Interviewer: The target is a CopG family transcriptional regulator from Alphaproteobacteria: MAKKPTTRTETVFYDVVYEDGSQRSNRRVAAALLEGLDGGEDAVKADIARQDREISEKSGMPPLAIKALKRSGKK

The starting antibody Fv, numbered sequentially along each chain, is: VH: QVQLVQSGAEVKKPGASVKVSCKASGYIFTDYGIHWVRQAPGQRPEWMGWIDPDVDLAKYSQKFQDRVNLTRDTSASTVFMELINLRFEDTAIYYCIRSGKENPWGQGTLVTVSS VL: EIVLTQSPLSLPVTLGQPASISCRSSQDLQDPLGINYLNWFQQRPGQSPRRLIYKASKRSSGVPDRFSGSGSGTDFTLRISRVEAEDIGVYYCMQDLQLPYTFGQGTRLEIK

Predicted starting complex, target first:
Amino acid sequence: MAKKPTTRTETVFYDVVYEDGSQRSNRRVAAALLEGLDGGEDAVKADIARQDREISEKSGMPPLAIKALKRSGKK
Amino acid sequence: QVQLVQSGAEVKKPGASVKVSCKASGYIFTDYGIHWVRQAPGQRPEWMGWIDPDVDLAKYSQKFQDRVNLTRDTSASTVFMELINLRFEDTAIYYCIRSGKENPWGQGTLVTVSS
Amino acid sequence: EIVLTQSPLSLPVTLGQPASISCRSSQDLQDPLGINYLNWFQQRPGQSPRRLIYKASKRSSGVPDRFSGSGSGTDFTLRISRVEAEDIGVYYCMQDLQLPYTFGQGTRLEIK
């Protein structure tokens, strides 16, 4: 496997801006995704996109593309 | 302008410990993790560990796991690397590195272990 | 742990000419999404390392476009299209797929 999940379940939260300008706050991801040199940007984006896809499967509408990510609640 | 400023050079005896500080500025401290890498003279860099300062989660290279501890002081925007039970082969320049698309490095801290 | 092997270890070049550096990994660095966790760093004399390339082929901010990375899986290449005097130094590949993250031996770039 490329990246193994950590045995600790620490989580962090992200605010997301979508390409249409809409926003969602406090999206939960595993903190272990942040351990790479890139700060986990691709891994976090992919996990949030996966979460969004699961939510939108009922509607049949594709999820919105993510424009920006920022850690939640930090100022 | 993101900056990581490390504490000054240290000379230590074998068996001692050292605590290197890395003060961050120019960004939101809790938004980015900090990695630690060392480089002995003439050697390749060696990754030691990483800390997420928001949730105080740290991970370590197995080689150092019993001897290294990463901590932070959020109010001072500072990460600390402590290495205990120093050996001659721990003589190296120690660097802190911020994660992200921009990976600024601290200026490095020379730790010399000599008797 | 993942071993990275660079070649050549010493690379004398003529200014204005291209240079290529190879990095081979003991394990596949590609994840299921196709992302290769391979980085290239430059270390000029007396300075800390600077990241040039991440994710095998993406240029870090402020890195001149004469630097490019390619490859996937276990074989990667850093290319400098036209070597300049400021490019003197040691170049390292580094993987951040699997803990502990590891570096190659380095390639010393020197001007003939």
């Amino acid at each position: 496997m490329a990246k193994k999940p950590t045995t600790r379940t620490e989580t962090v939260f992200y605010d997301v801006v979508y390409e249409d300008g809409s926003q969602r706050s406090n999206r939960r991801v595993a903190a272990a995704l942040l351990e790479g040199l890139d700060g986990g940007e691709d891994a976090v984006k992919a996990d949030i996109a996966r979460q969004d896809r699961e939510i939108s499967e009922k509607s049949g509408m594709p999820p919105l593309a993510i424009k920006a990510l920022k850690r939640s609640g930090k100022k | 302008q993101v900056q990581l400023v490390q504490s000054g050079a240290e000379v230590k005896k074998p068996g001692a410990s050292v605590k290197v500080s890395c003060k961050a500025s120019g960004y939101i401290f809790t938004d980015y993790g900090i990695h630690w890498v060392r480089q002995a003279p003439g050697q390749r860099p060696e990754w030691m560990g990483w800390i997420d300062p928001d949730v105080d989660l740290a991970k370590y290279s197995q080689k150092f796991q019993d001897r290294v501890n990463l901590t932070r002081d959020t109010s001072a925007s500072t990460v600390f690397m402590e290495l205990i039970n120093l050996r001659f082969e721990d003589t190296a320049i120690y660097y802190c590195i911020r994660s992200g698309k921009e990976n600024p490095w601290g200026q490095g801290t020379l730790v010399t272990v000599s008797s | 742990e993942i071993v990275l092997t660079q070649s050549p270890l010493s690379l004398p070049v003529t200014l204005g000419q291209p240079a290529s550096i190879s990095c081979r990994s003991s394990q596949d660095l590609q994840d299921p999404l196709g992302i290769n966790y391979l980085n290239w760093f430059q270390q000029r004399p007396g300075q800390s390392p600077r990241r040039l390339i991440y994710k095998a082929s993406k240029r870090s901010s402020g890195v001149p476009d004469r630097f490019s990375g390619s490859g996937s899986g276990t074989d990667f290449t850093l290319r400098i299209s036209r070597v300049e005097a400021e490019d003197i130094g040691v170049y390292y590949c580094m993987q951040d797929l699997q803990l502990p993250y590891t570096f190659g031996q380095g390639t010393r770039l020197e001007i003939k």

Designer: Every structure and binding change here is a computer prediction, not a measurement.

Interviewer: The first variant combines heavy-chain (HC) p.Asp54Glu with light-chain (LC) p.Lys55Val. How does it fare?

Designer: It underperforms the starting design in silico. HC Asp54 forms salt bridges with target Arg71 and Lys74, and LC Lys55 with target Asp38. Glutamate lengthens the acid and valine removes the positive charge, but the variant has no reliable pose to show which matters.

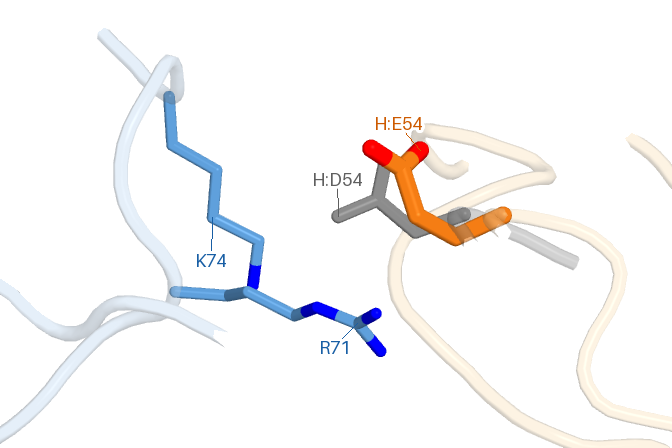
HC p.Asp54Glu beside target Arg71 and Lys74, with the old side chain gray, the new one orange and target residues blue. Each close-up shows one of several predicted models, with close polar atoms joined by dashes; only those that persist from model to model count as bonds in the text.

Interviewer: What about HC p.Ser99Tyr / LC p.Leu97His?

Designer: That underperforms badly in silico. HC Ser99 grazes the target loop at Gly36, Leu37 and Gly39, while LC Leu97 has no steady contact. Tyrosine might crowd that loop, though the new pose is too uncertain to tell.

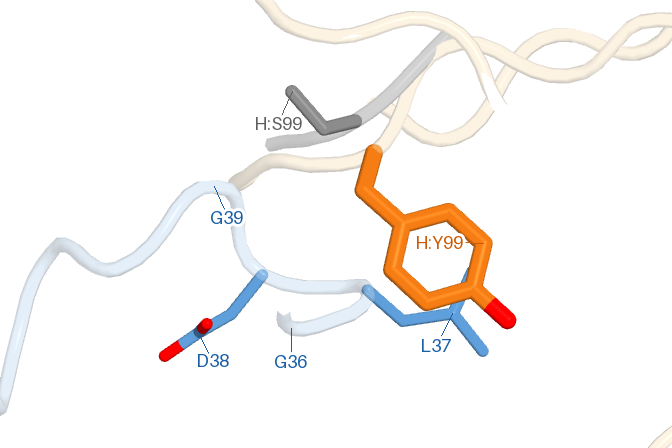
HC p.Ser99Tyr laid onto the earlier pose, near target Gly36 to Gly39.

Interviewer: And HC p.Asp54Glu / p.Leu57Arg?

Designer: This pair outperforms the starting design in silico and becomes the incumbent. In CDR-H2, Leu57 rests against target Ala31, whereas Arg57 forms salt bridges with target Glu10 and Glu35. HC Glu54 lies against target Arg71 without the old bridges. The pose shifts, and HC Lys59 moves its bridge from target Glu35 to Glu10. Positive charge plausibly suits this acidic patch, though neither replacement is isolated.

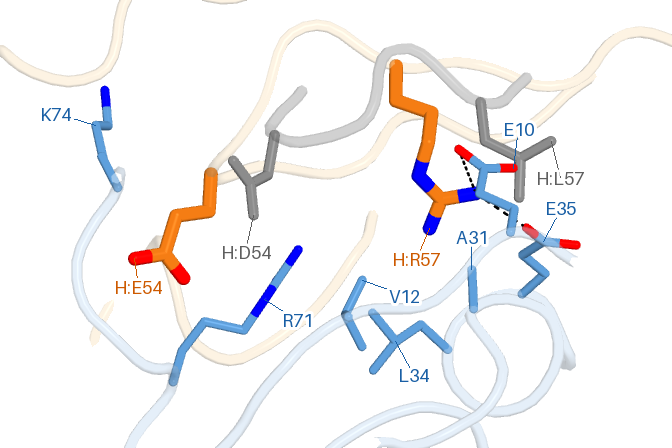
HC p.Leu57Arg / p.Asp54Glu with target residues including Glu10, Glu35 and Arg71.

Interviewer: Next is HC p.Asp52Glu / LC p.Tyr101His.

Designer: It outperforms the incumbent in silico, so both replacements stay. HC Glu52 preserves the bridge to target Arg71. LC His101, smaller than tyrosine, keeps the hydrogen bond to target Glu35's backbone but loses that to Gly36. The pose shifts, bringing LC Arg51 and Asp96 against target Leu37, and HC Val55 against target Arg71. That reseating may explain the gain.

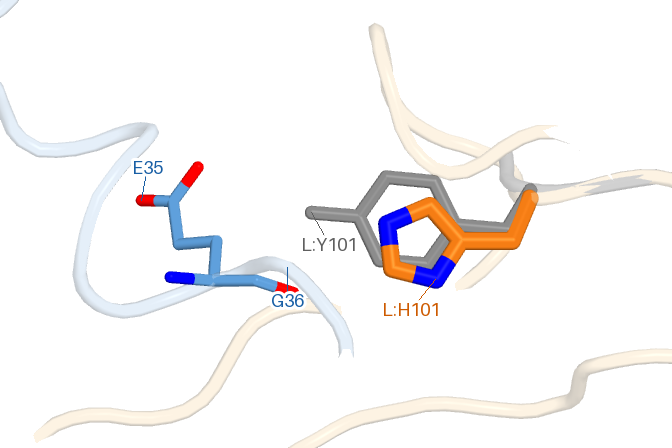
LC p.Tyr101His near target Glu35 and Gly36, with the old binder laid onto the new pose.

Interviewer: What happens with HC p.Val55Glu / LC p.Asp96Phe?

Designer: In silico it underperforms by a wide margin, with no dependable pose. HC Val55 touches target Arg71, and LC Asp96 hydrogen-bonds to target Leu37's backbone. Phenylalanine's side chain cannot make that bond, a possible cause, but the replacements are confounded.

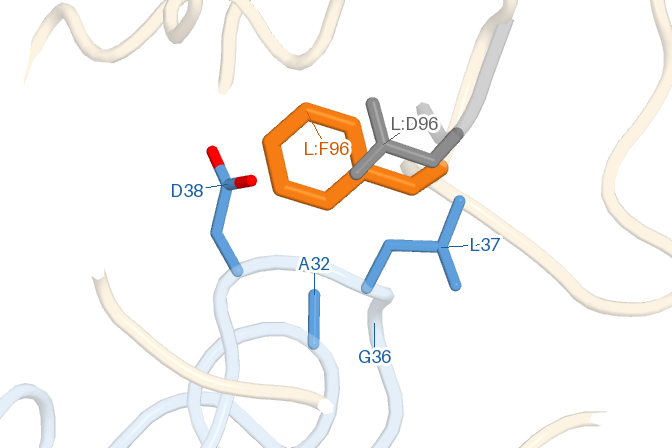
LC p.Asp96Phe near target Gly36, Leu37 and Asp38.

Interviewer: And HC p.Lys101Pro alone?

Designer: It ties in silico, and the incumbent stays. This CDR-H3 lysine only brushes target Asp38, and proline only brushes target Asp42, so the charge seems to contribute little.

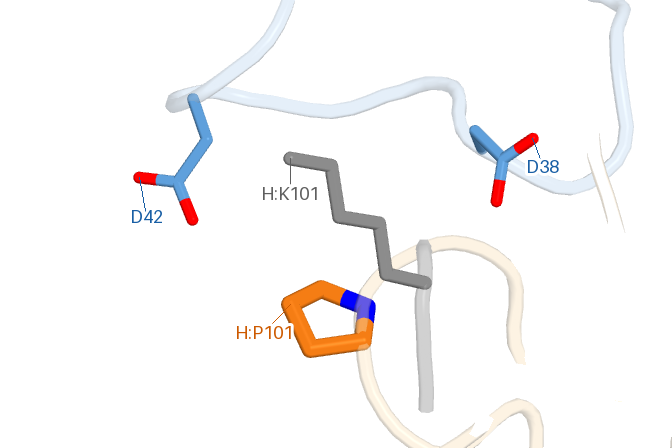
HC p.Lys101Pro with target Asp38 and Asp42.

Interviewer: How about HC p.Asp31His?

Designer: Histidine outperforms aspartate in silico and is carried forward. Both CDR-H1 residues lie against target Glu41 and bond to it backbone to backbone. Aspartate also puts a negative charge beside that acid, so the gain probably reflects relieved repulsion.

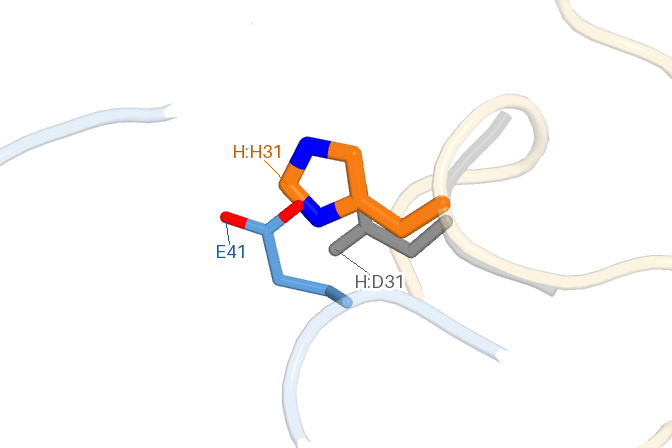
HC p.Asp31His beside target Glu41.

Interviewer: Then HC p.Trp50Asn / p.Lys59Arg?

Designer: The variant underperforms heavily in silico. HC Trp50 covers Leu34 and Glu35 on a target helix, which the small asparagine hardly reaches. HC Arg59 bridges to target Glu35 instead of Glu10, and HC Arg57 loses its Glu35 bridge. Lost packing and rearranged charge pairs could both contribute.

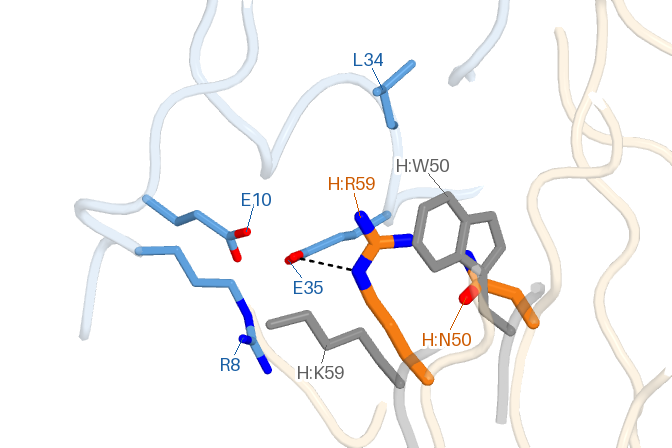
HC p.Lys59Arg / p.Trp50Asn with target Arg8, Glu10, Leu34 and Glu35.

Interviewer: What of LC p.Pro32Trp / p.Leu99Met?

Designer: It underperforms in silico. LC Trp32 reaches target Arg50, where proline has no steady contact, and LC Met99 meets target Glu35 just as leucine does. However, LC Arg51 leaves target Leu37 and LC His101 leaves target Gly36. Those central contacts may be worth more than the new one.

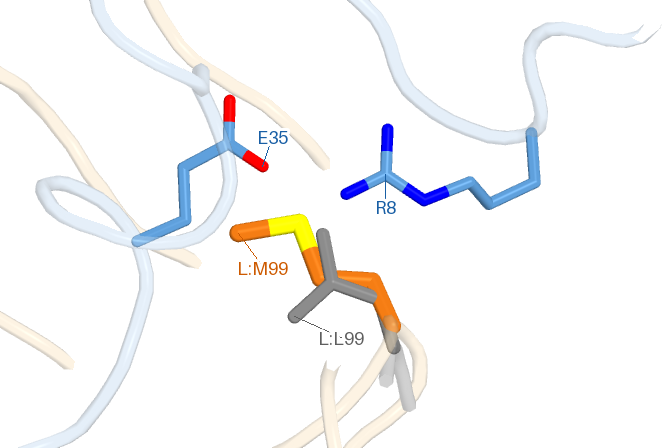
LC p.Leu99Met near target Arg8 and Glu35.

Interviewer: And HC p.Glu54Gly / p.Gly100Val?

Designer: The incumbent outperforms it in silico. HC Gly54 gives up glutamate's hydrogen bonds and packing around target Arg71 and Lys74. HC Val100 retains glycine's backbone bond to target Leu37 but not to Gly39. The pose also shifts, costing HC Arg57 its salt bridges, so the damage may be partly indirect.

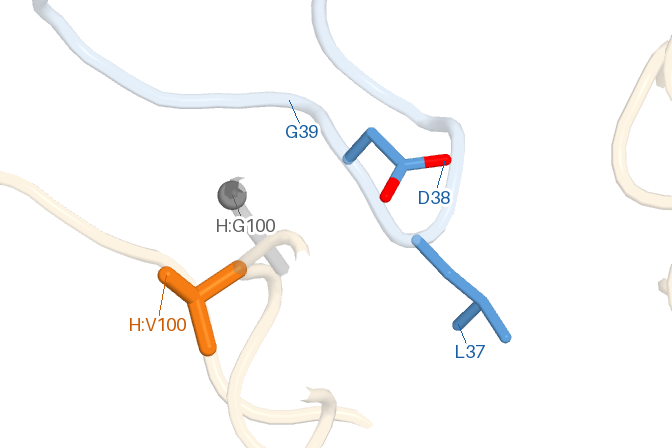
HC p.Gly100Val with target Leu37, Asp38 and Gly39.

Interviewer: Consider HC p.Gly100Ser / LC p.Lys55Gln.

Designer: It is about level in silico and is not kept. HC Ser100 also loses the target Gly39 bond, suggesting that bond is dispensable, although a new hydrogen bond from HC His31 to target Glu41 may compensate. In this pose LC Lys55 scarcely reaches target Asp38, so glutamine has little to lose.

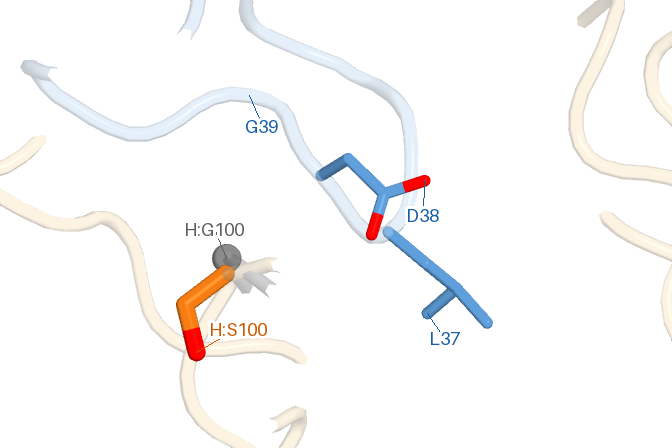
HC p.Gly100Ser with target Leu37, Asp38 and Gly39.

Interviewer: What about HC p.Glu54Leu / LC p.Leu97Tyr?

Designer: It matches the incumbent in silico without displacing it. HC Leu54 still leans on target Arg71, without glutamate's hydrogen bonds. LC Leu97 skims target Thr7, whereas tyrosine lies against target Arg8 and bonds to it through the backbone. Either the effects cancel, or HC position 54 needs bulk more than charge.

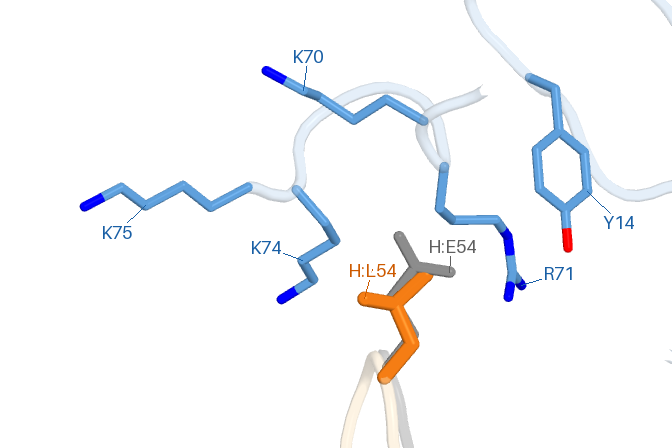
HC p.Glu54Leu with target residues including Arg71 and Lys74.

Interviewer: And HC p.Pro53Val / p.Lys101Pro?

Designer: Together they outperform the incumbent in silico and are adopted. HC Pro101 now sits against target Asp42, replacing lysine's faint contact with Asp38, and HC Glu52 gains target Leu34. Neither residue at HC position 53 steadily touches the target. Since Pro101 alone ties in an earlier background, valine may help by reshaping CDR-H2, but the contacts cannot settle that.

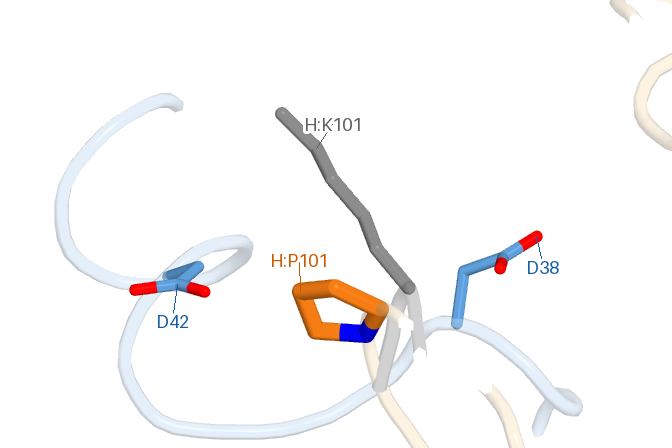
HC p.Lys101Pro with target Asp38 and Asp42.

Interviewer: How does LC p.Asp96Lys do?

Designer: It underperforms sharply in silico. Lysine turns a like-charge encounter with target Asp38 into a salt bridge, but forfeits aspartate's packing and backbone hydrogen bond at target Leu37. LC Arg51 loses its own Asp38 bridge, LC Phe41 leaves target Leu37, and LC His101 loses its bond to target Glu35. Aspartate apparently organizes this pocket despite its charge.

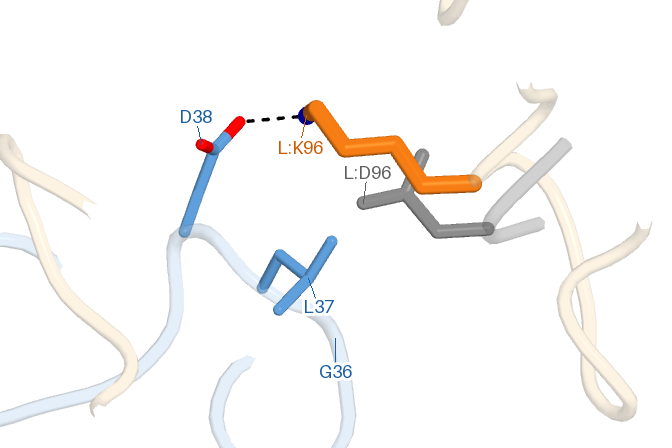
LC p.Asp96Lys with target Gly36, Leu37 and Asp38.

Interviewer: And HC p.Lys59Arg / LC p.Asp31Ile?

Designer: In silico, it underperforms severely. HC Lys59 bridges target Glu10 and Glu35, while arginine retains only Glu35. The pose shifts, and HC His31 loses target Glu41. LC position 31 has no steady contact either way. Both Arg59 variants lose the Glu10 bridge, which casts suspicion on arginine without isolating it.

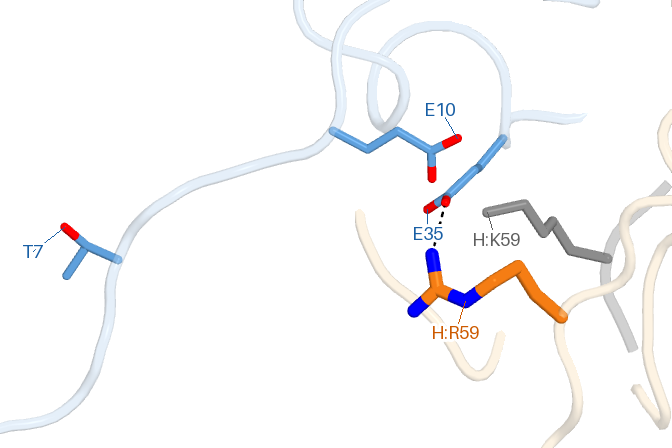
HC p.Lys59Arg with target Thr7, Glu10 and Glu35.

Interviewer: Which design is best overall?

Designer: The one carrying HC p.Asp31His / p.Asp52Glu / p.Pro53Val / p.Asp54Glu / p.Leu57Arg / p.Lys101Pro / LC p.Tyr101His. It far outperforms the starting design in silico, with a confidently predicted interface.

Its sequence is: VH: QVQLVQSGAEVKKPGASVKVSCKASGYIFTHYGIHWVRQAPGQRPEWMGWIEVEVDRAKYSQKFQDRVNLTRDTSASTVFMELINLRFEDTAIYYCIRSGPENPWGQGTLVTVSS VL: EIVLTQSPLSLPVTLGQPASISCRSSQDLQDPLGINYLNWFQQRPGQSPRRLIYKASKRSSGVPDRFSGSGSGTDFTLRISRVEAEDIGVYYCMQDLQLPHTFGQGTRLEIK

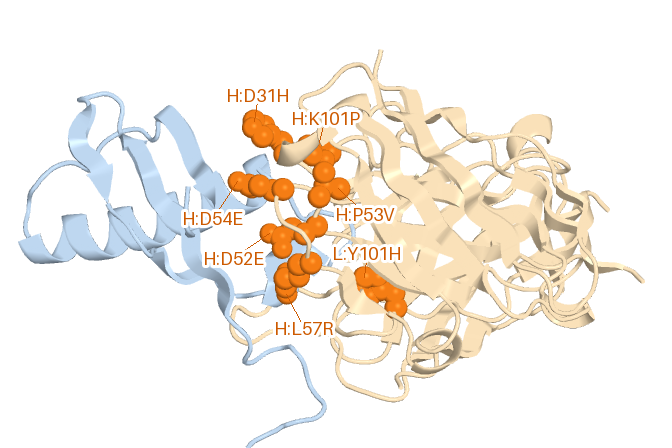
The final complex, target pale blue and binder pale orange, with side chains that differ from the start as orange spheres.

Interviewer: What does this target want from a binder?

Designer: The predictions favor a close grip on the target loop from Gly36 to Gly39. Hydrophobic LC Phe41 and Met94 surround target Leu37, while HC His35, small HC Ser99 and Gly100, and LC Asp96 bond to the loop's backbone. On the adjoining helix, they favor the broad ring of HC Trp50 over target Leu34 and Glu35, with LC His101 bonding to Glu35's backbone.

Around that core, they favor complementary charges: HC Arg57 and Lys59 for target Glu10 and Glu35, HC Glu52 for target Arg71, and LC Arg51 for target Asp38. HC position 31 does better with histidine than an acid beside target Glu41.

They disfavor lysine at LC position 96, where a new salt bridge displaces core contacts. Less certainly, because these come in pairs, they disfavor aromatic bulk there or at HC position 99, shrinking HC Trp50, and arginine at HC position 59.